# Side-chain replacements in a minibinder against a bacterial cytoplasmic protein

The target is a bacterial cytoplasmic protein, or possibly one domain of it.

Target sequence: MEKTVLFAFRGDPLCFVHVLLNALDLKRRGQEGLIVLEGESVKLVGPMSESGHFLNPLYKKAKEAGLIYGACKACATKLDALAPIEKEGIPLVGDMANHPSMGAFIEKGYKIITF

Starting design, a 94-residue minibinder: NKSREEIKREMKRVMEEAVRELKKGAKEFRKKYGPKRKKELVKKVRELAQELKKTFNDKFAEYLDIDEELLETLMEEHKKLDKEVEKIIKELKN

Backbone model:
Amino acid sequence: MEKTVLFAFRGDPLCFVHVLLNALDLKRRGQEGLIVLEGESVKLVGPMSESGHFLNPLYKKAKEAGLIYGACKACATKLDALAPIEKEGIPLVGDMANHPSMGAFIEKGYKIITF
Amino acid sequence: NKSREEIKREMKRVMEEAVRELKKGAKEFRKKYGPKRKKELVKKVRELAQELKKTFNDKFAEYLDIDEELLETLMEEHKKLDKEVEKIIKELKN
Repeated sequence: MEKTVLFAFRGDPLCFVHVLLNALDLKRRGQEGLIVLEGESVKLVGPMSESGHFLNPLYKKAKEAGLIYGACKACATKLDALAPIEKEGIPLVGDMANHPSMGAFIEKGYKIITF
Repeated sequence: NKSREEIKREMKRVMEEAVRELKKGAKEFRKKYGPKRKKELVKKVRELAQELKKTFNDKFAEYLDIDEELLETLMEEHKKLDKEVEKIIKELKN
């Protein structure tokens, strides 16, 4: 089974829609497509969790499918996004100086795609 | 099954109805709360808009991860309601 992790850095919802679409598409194809929230994208969790946000249906599908691996611990702290991330049950990841390690995913055989 | 163009037309029709419902609800809130409770009026208008967007999202959710044109159309329709919300709120400040 092909394994891909999608690192999302930008806080633009119009960019993040592609992260959600690709993760769901990978799953539909019988592959693993995990999402790591990095940088400004950690700020999207609060808004996307609200039922009226235009990304909410895709976000819910990805979350319910277990595709949201985690969020950067350092970025979530710095950008004041901890509360929404914890409320949504998204793990905080900080195995590389409080940031998610791409190298750890590479060692496990993941392809890395950044957005 | 419905074609992409039929679904786009339905999205536009449903959003037009949502805009009409928002305008109607805003008039009723003005009657209920009067001009002295502007913060409550704004809050109720925003709450109604969120409910209308949720209903809209739920109706079309099944198409969004398989058809990018329908997702783009949904995003455009959301902007129509958002613009109307801002127009109503601006009028409430006057």

All structures and changes in binding described here are computational predictions, not experimental observations.

## Round 1: Q50N

Gln50, in the binder's second helix, only grazes Glu50 and Gly52 in a loop of the target. Shortening it to asparagine leaves predicted binding about the same. Asn50 makes no lasting contact, which suggests that the glutamine contributes little here. The starting design remains the running best.

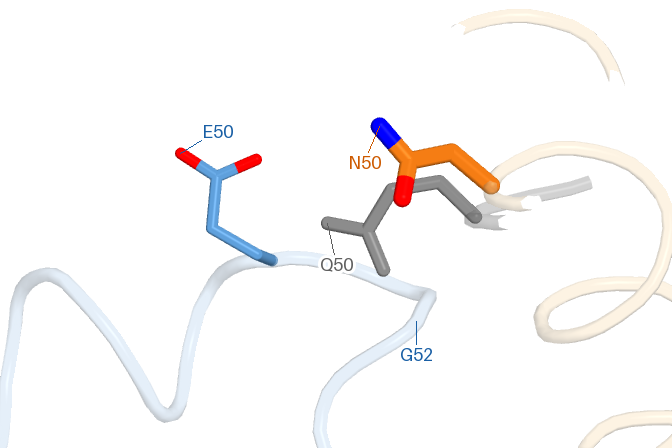
Q50N beside target Glu50 and Gly52, with the old side chain in gray, the new one in orange and target residues in blue. Only one of the repeated predictions is pictured each time, with dashes for its possible hydrogen bonds; the description keeps to bonds found in a majority of the models.

## Round 2: N57L

Binder Asn57, also in helix 2, hydrogen-bonds to the backbone of target Ser51 and His53 and rests against Pro57. With leucine in its place, computed binding goes down, and the replacement is dropped. The variant has no reliably modelled position on the target. Leucine is similar in size but lacks the amide, so it probably leaves the loop's backbone without hydrogen-bond partners.

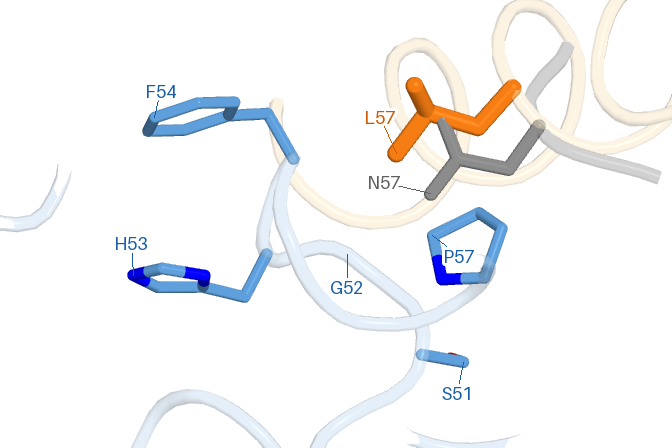
N57L with target Ser51, Gly52, His53, Phe54 and Pro57.

## Round 3: E68S

Glu68, in the binder's third helix, has no persistent contact with the target. Serine is predicted to be tolerated, without a gain that would justify keeping it. It makes no lasting contact either, so the negative charge here seems dispensable.

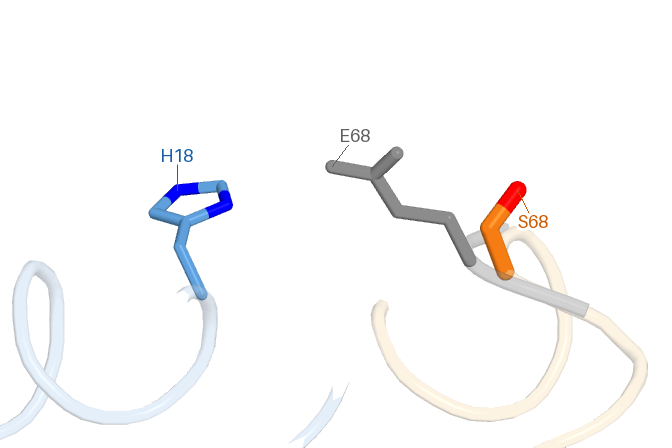
E68S with target His18.

## Round 4: L74K

Leu74, in binder helix 3, lies against the ring of target Phe54. Replacement with lysine brings a large predicted loss and is discarded. The resulting complex is too uncertain for contacts to be assigned. A likely cause is that a charged group, which is costly to remove from water, now occupies a hydrophobic contact.

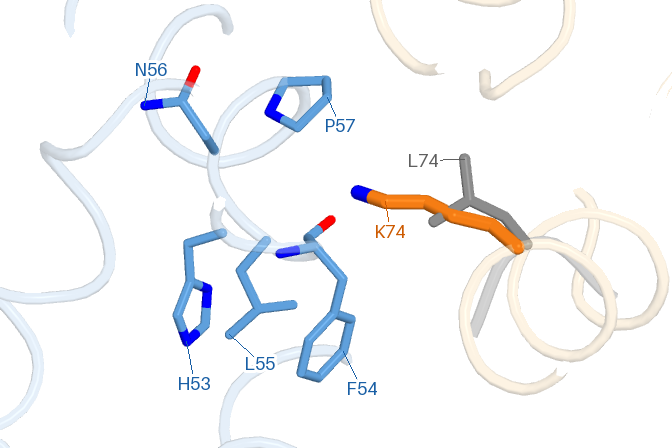
L74K in a superposition of the two designs, with target His53, Phe54, Leu55, Asn56 and Pro57.

## Round 5: D65K

Asp65, in the loop between binder helices 2 and 3, forms salt bridges with target Arg28 and Lys61. It also makes a backbone hydrogen bond with Arg28 and lies against Lys61. Predicted binding is much weaker with lysine, so aspartate stays. No dependable binding mode emerges. Reversing the charge presumably turns attraction to two basic residues into repulsion.

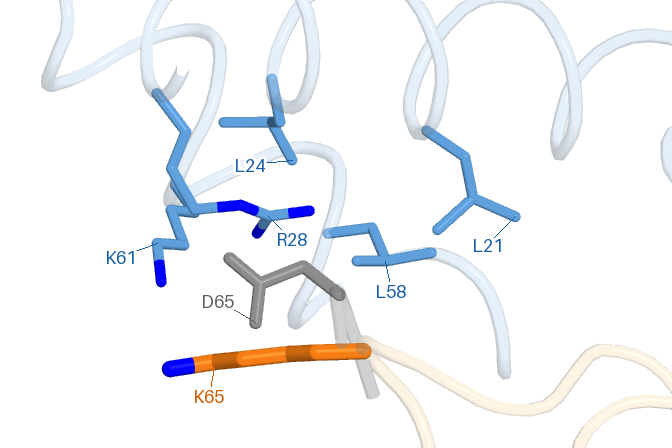
D65K with target Leu21, Leu24, Arg28, Leu58 and Lys61.

## Round 6: D65N

The same binder aspartate, paired with target Arg28 and Lys61, is replaced by its neutral counterpart, asparagine. Predicted affinity is lower, though the drop is smaller than with lysine, and aspartate is retained. The placement of the binder is again uncertain. Since asparagine preserves the shape, the two results suggest that the negative charge itself matters: removing it is costly and reversing it more so.

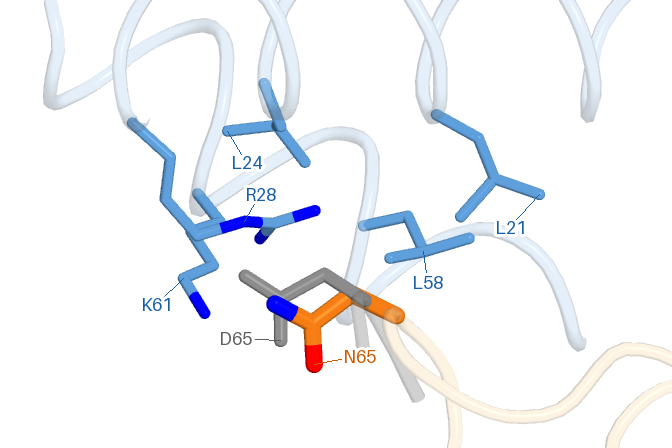
D65N with target Leu21, Leu24, Arg28, Leu58 and Lys61.

## Round 7: E62D

Glu62, in binder helix 2, has only a glancing contact with target Lys61. Computed binding is essentially unchanged with aspartate, and the replacement is not adopted. Asp62 keeps both the charge and the marginal contact, so side-chain length appears unimportant here.

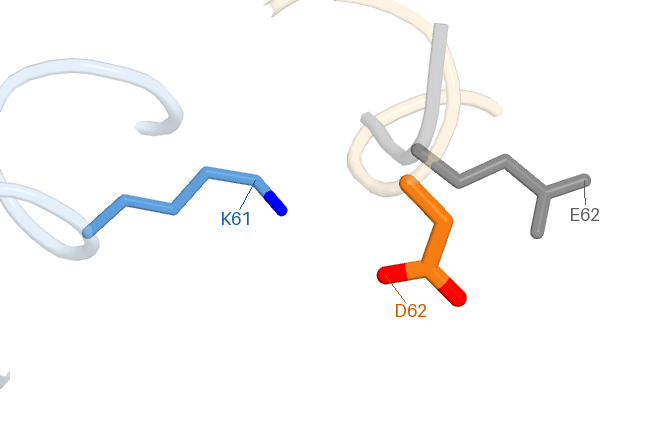
E62D with target Lys61.

## Round 8: K53M

Lys53, in binder helix 2, leans on Gly52 in the target's loop. Methionine is predicted to be damaging and is set aside. The variant cannot be placed on the target with confidence. Methionine offers a similar flexible chain without the charge, so lysine's polar tip may matter, although its contacts do not show how.

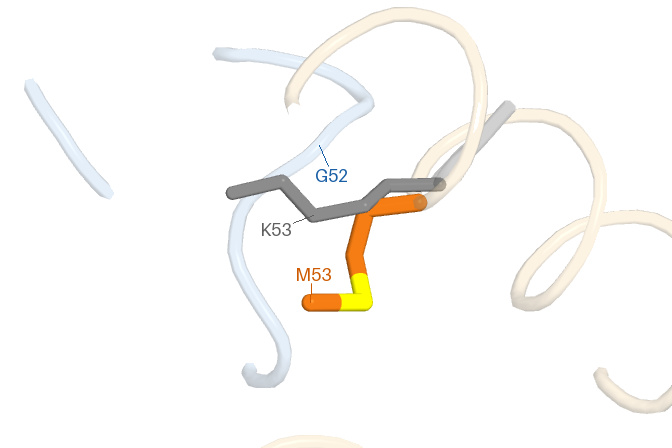
K53M with target Gly52.

## Round 9: K83R

Lys83, in binder helix 3, makes no sustained contact with the target. Exchanging it for arginine has no appreciable effect on predicted affinity, and the starting design is still the running best. Arg83 also stays clear of the target, consistent with a conservative change outside the interface.

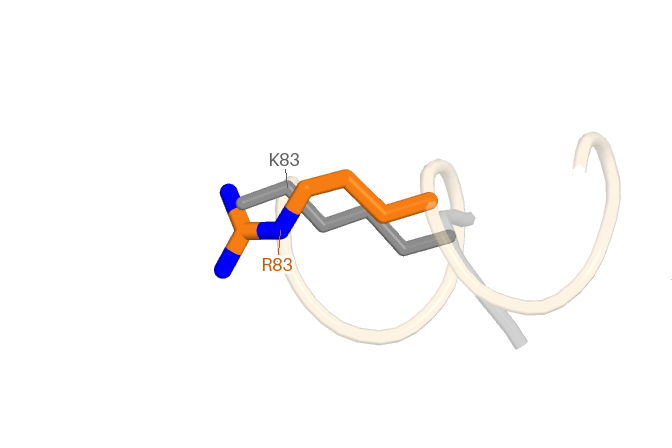
K83R, with no target residue near enough to be drawn.

## Round 10: K54G

Lys54, in binder helix 2, sits against target Ser51. When glycine removes its side chain, computed binding goes up, and this variant becomes the running best. Gly54 only brushes target Ser51 and Gly52, while binder Asp58 gains a salt bridge with target Lys60. Glycine usually destabilizes a helix, but here the space it frees may let the helix settle better against the target's loop.

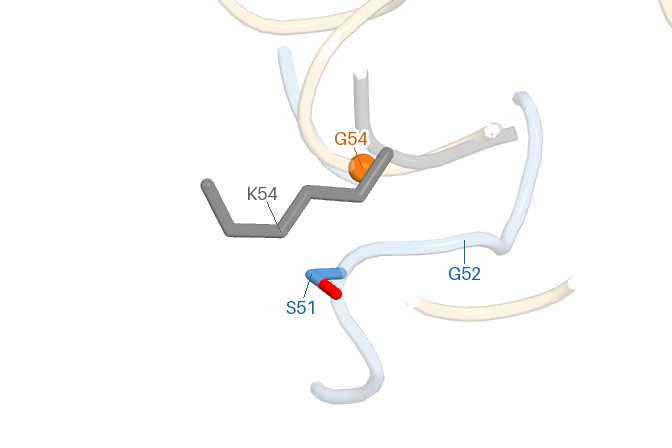
K54G with target Ser51 and Gly52.

## Round 11: Q50T

In the running best, which now carries Gly54, binder Gln50 hydrogen-bonds to target Glu50. Threonine yields neither a predicted gain nor a loss, and glutamine stays. Thr50 gives up the hydrogen bond and lightly touches target Ser51 and Gly52, which suggests that the bond to Glu50 is worth little.

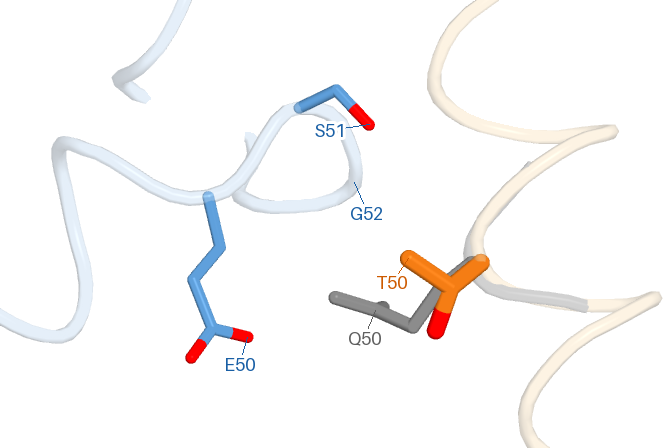
Q50T with target Glu50, Ser51 and Gly52.

## Round 12: G54N

Binder Gly54, in light contact with target Ser51 and Gly52, is replaced with asparagine. Predicted affinity is far lower, so glycine is kept. The modelled complex is unreliable. Glycine fares better than both lysine and asparagine, probably because there is little room beside the loop. The original lysine may be accommodated because its flexible chain can bend away, whereas asparagine holds its bulk near the backbone.

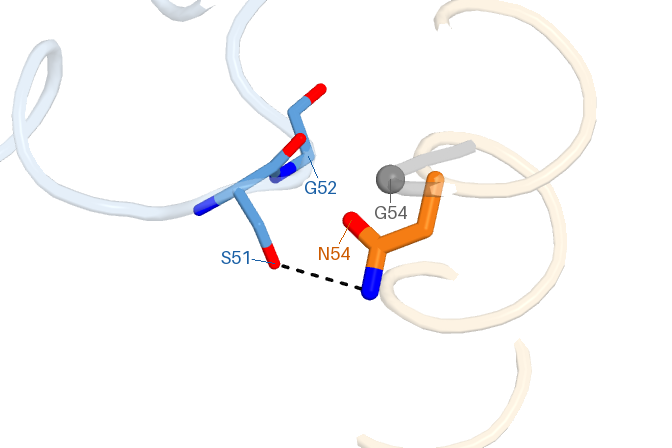
G54N with target Ser51 and Gly52.

## Round 13: Q50S

Serine replaces binder Gln50, the hydrogen-bond partner of target Glu50. The replacement is predicted to be tolerated but no better, leaving the K54G design as the running best. Like threonine, Ser50 merely skims target Ser51 and Gly52. Both hydroxyl side chains may be too short to form a steady hydrogen bond with the loop.

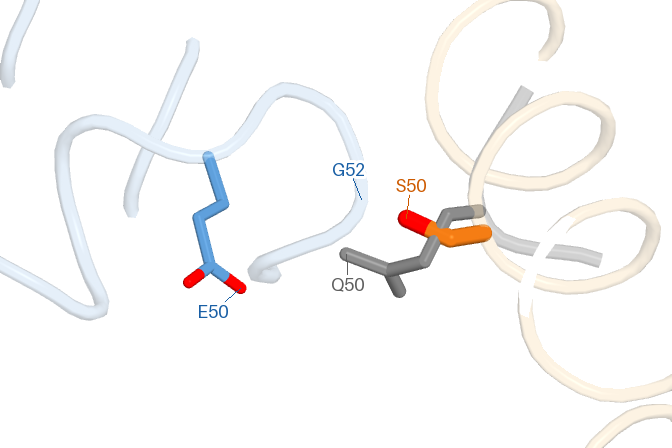
Q50S with target Glu50 and Gly52.

## Round 14: L74F

Binder Leu74, which contacts target Phe54 from helix 3, is replaced with phenylalanine. The predicted gain is large, and Phe74 joins Gly54 in the running best.

Phe74 keeps the same partner, and binder Ala61 now meets target Pro57. The salt bridge from binder Asp58 to target Lys60 is lost, as is the contact of binder Leu71 with target Leu58. A broader, aromatic surface against Phe54 probably outweighs these losses. That reading fits the order at this position, with phenylalanine ahead of leucine and lysine well behind.

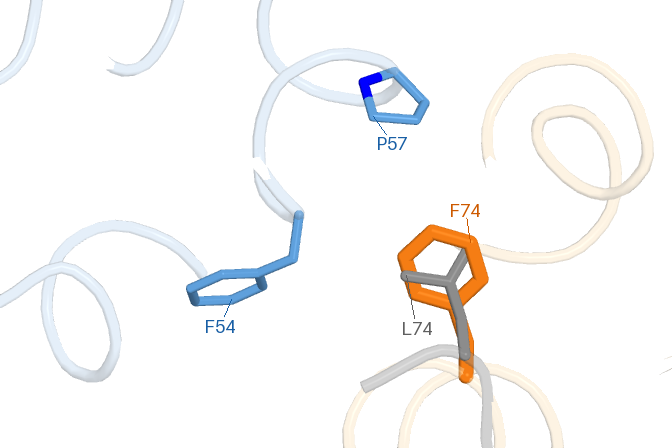
L74F with target Phe54 and Pro57.

## Round 15: K53F

Phenylalanine replaces binder Lys53, the helix 2 residue that lies against target Gly52. Computed binding goes down sharply, and lysine is retained. Phe53 contacts target Leu14 and Phe54, but the binder sits on the target in a different orientation. The ring may favor that hydrophobic patch at the expense of the original arrangement. As with methionine, a nonpolar side chain is a poor substitute for this lysine.

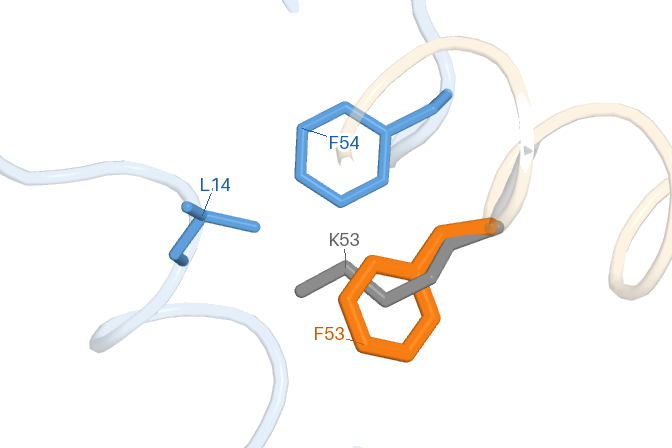
K53F in a superposition of the two designs, with target Leu14 and Phe54.

## Round 16: Q50N

Binder Gln50 still hydrogen-bonds to target Glu50, and asparagine is now tested alongside Gly54 and Phe74. Predicted binding is stronger, and the replacement is carried forward.

Asn50 hydrogen-bonds to target Ser51 and to the backbone of Gly52. Binder Asp58 regains its salt bridge with target Lys60, while binder Ala61 loses its contact with target Pro57. The same replacement made no difference in round 1, so its value seems to depend on context. The intervening replacements may bring the short amide within reach of the loop, but no variant separates the roles of Gly54 and Phe74 in this effect.

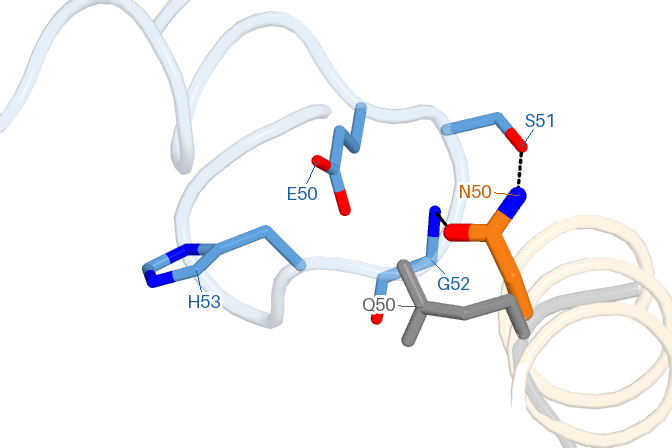
Q50N with target Glu50, Ser51, Gly52 and His53.

## The final design

The best design overall combines Q50N, K54G and L74F. Its predicted binding is much stronger than that of the starting design, and its interface is modelled with confidence.

Final sequence: NKSREEIKREMKRVMEEAVRELKKGAKEFRKKYGPKRKKELVKKVRELANELKGTFNDKFAEYLDIDEELLETFMEEHKKLDKEVEKIIKELKN

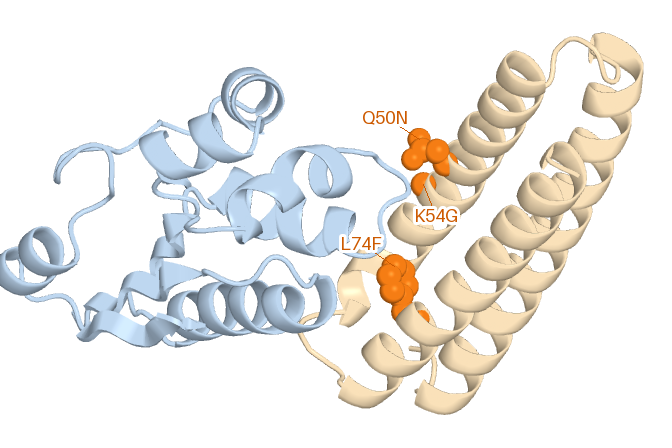
The final complex, with the target in pale blue, the binder in pale orange and the side chains changed by Q50N, K54G and L74F as orange spheres.

## What the predictions favor against this target

Along the target loop from Ser51 to His53, the predictions favor short amides that can hydrogen-bond to the backbone. Binder Asn57 fills this role, as does Asn50 once Gly54 and Phe74 are present. Binder position 54 does best with glycine, and position 53 with lysine. Leucine at 57, asparagine at 54, and methionine or phenylalanine at 53 are best avoided.

Target Phe54 favors a hydrophobic partner at binder position 74, with aromatic phenylalanine the best of those tried and lysine strongly disfavored. Binder Met75 and His78 also contact this ring. Nearby, binder Leu64 lies against target Pro57 and Leu58, and binder Leu71 against target Leu21, although none of these four binder residues is varied.

Target Arg28 and Lys61 call for a negative charge at binder position 65, where aspartate is preferred to a neutral amide and, by a wide margin, to lysine. The salt bridge from binder Asp58 to target Lys60 appears less essential, since a large predicted gain occurs even as it is lost. Binder positions 62, 68 and 83 have little or no contact with the target and are predicted to tolerate the replacements tried.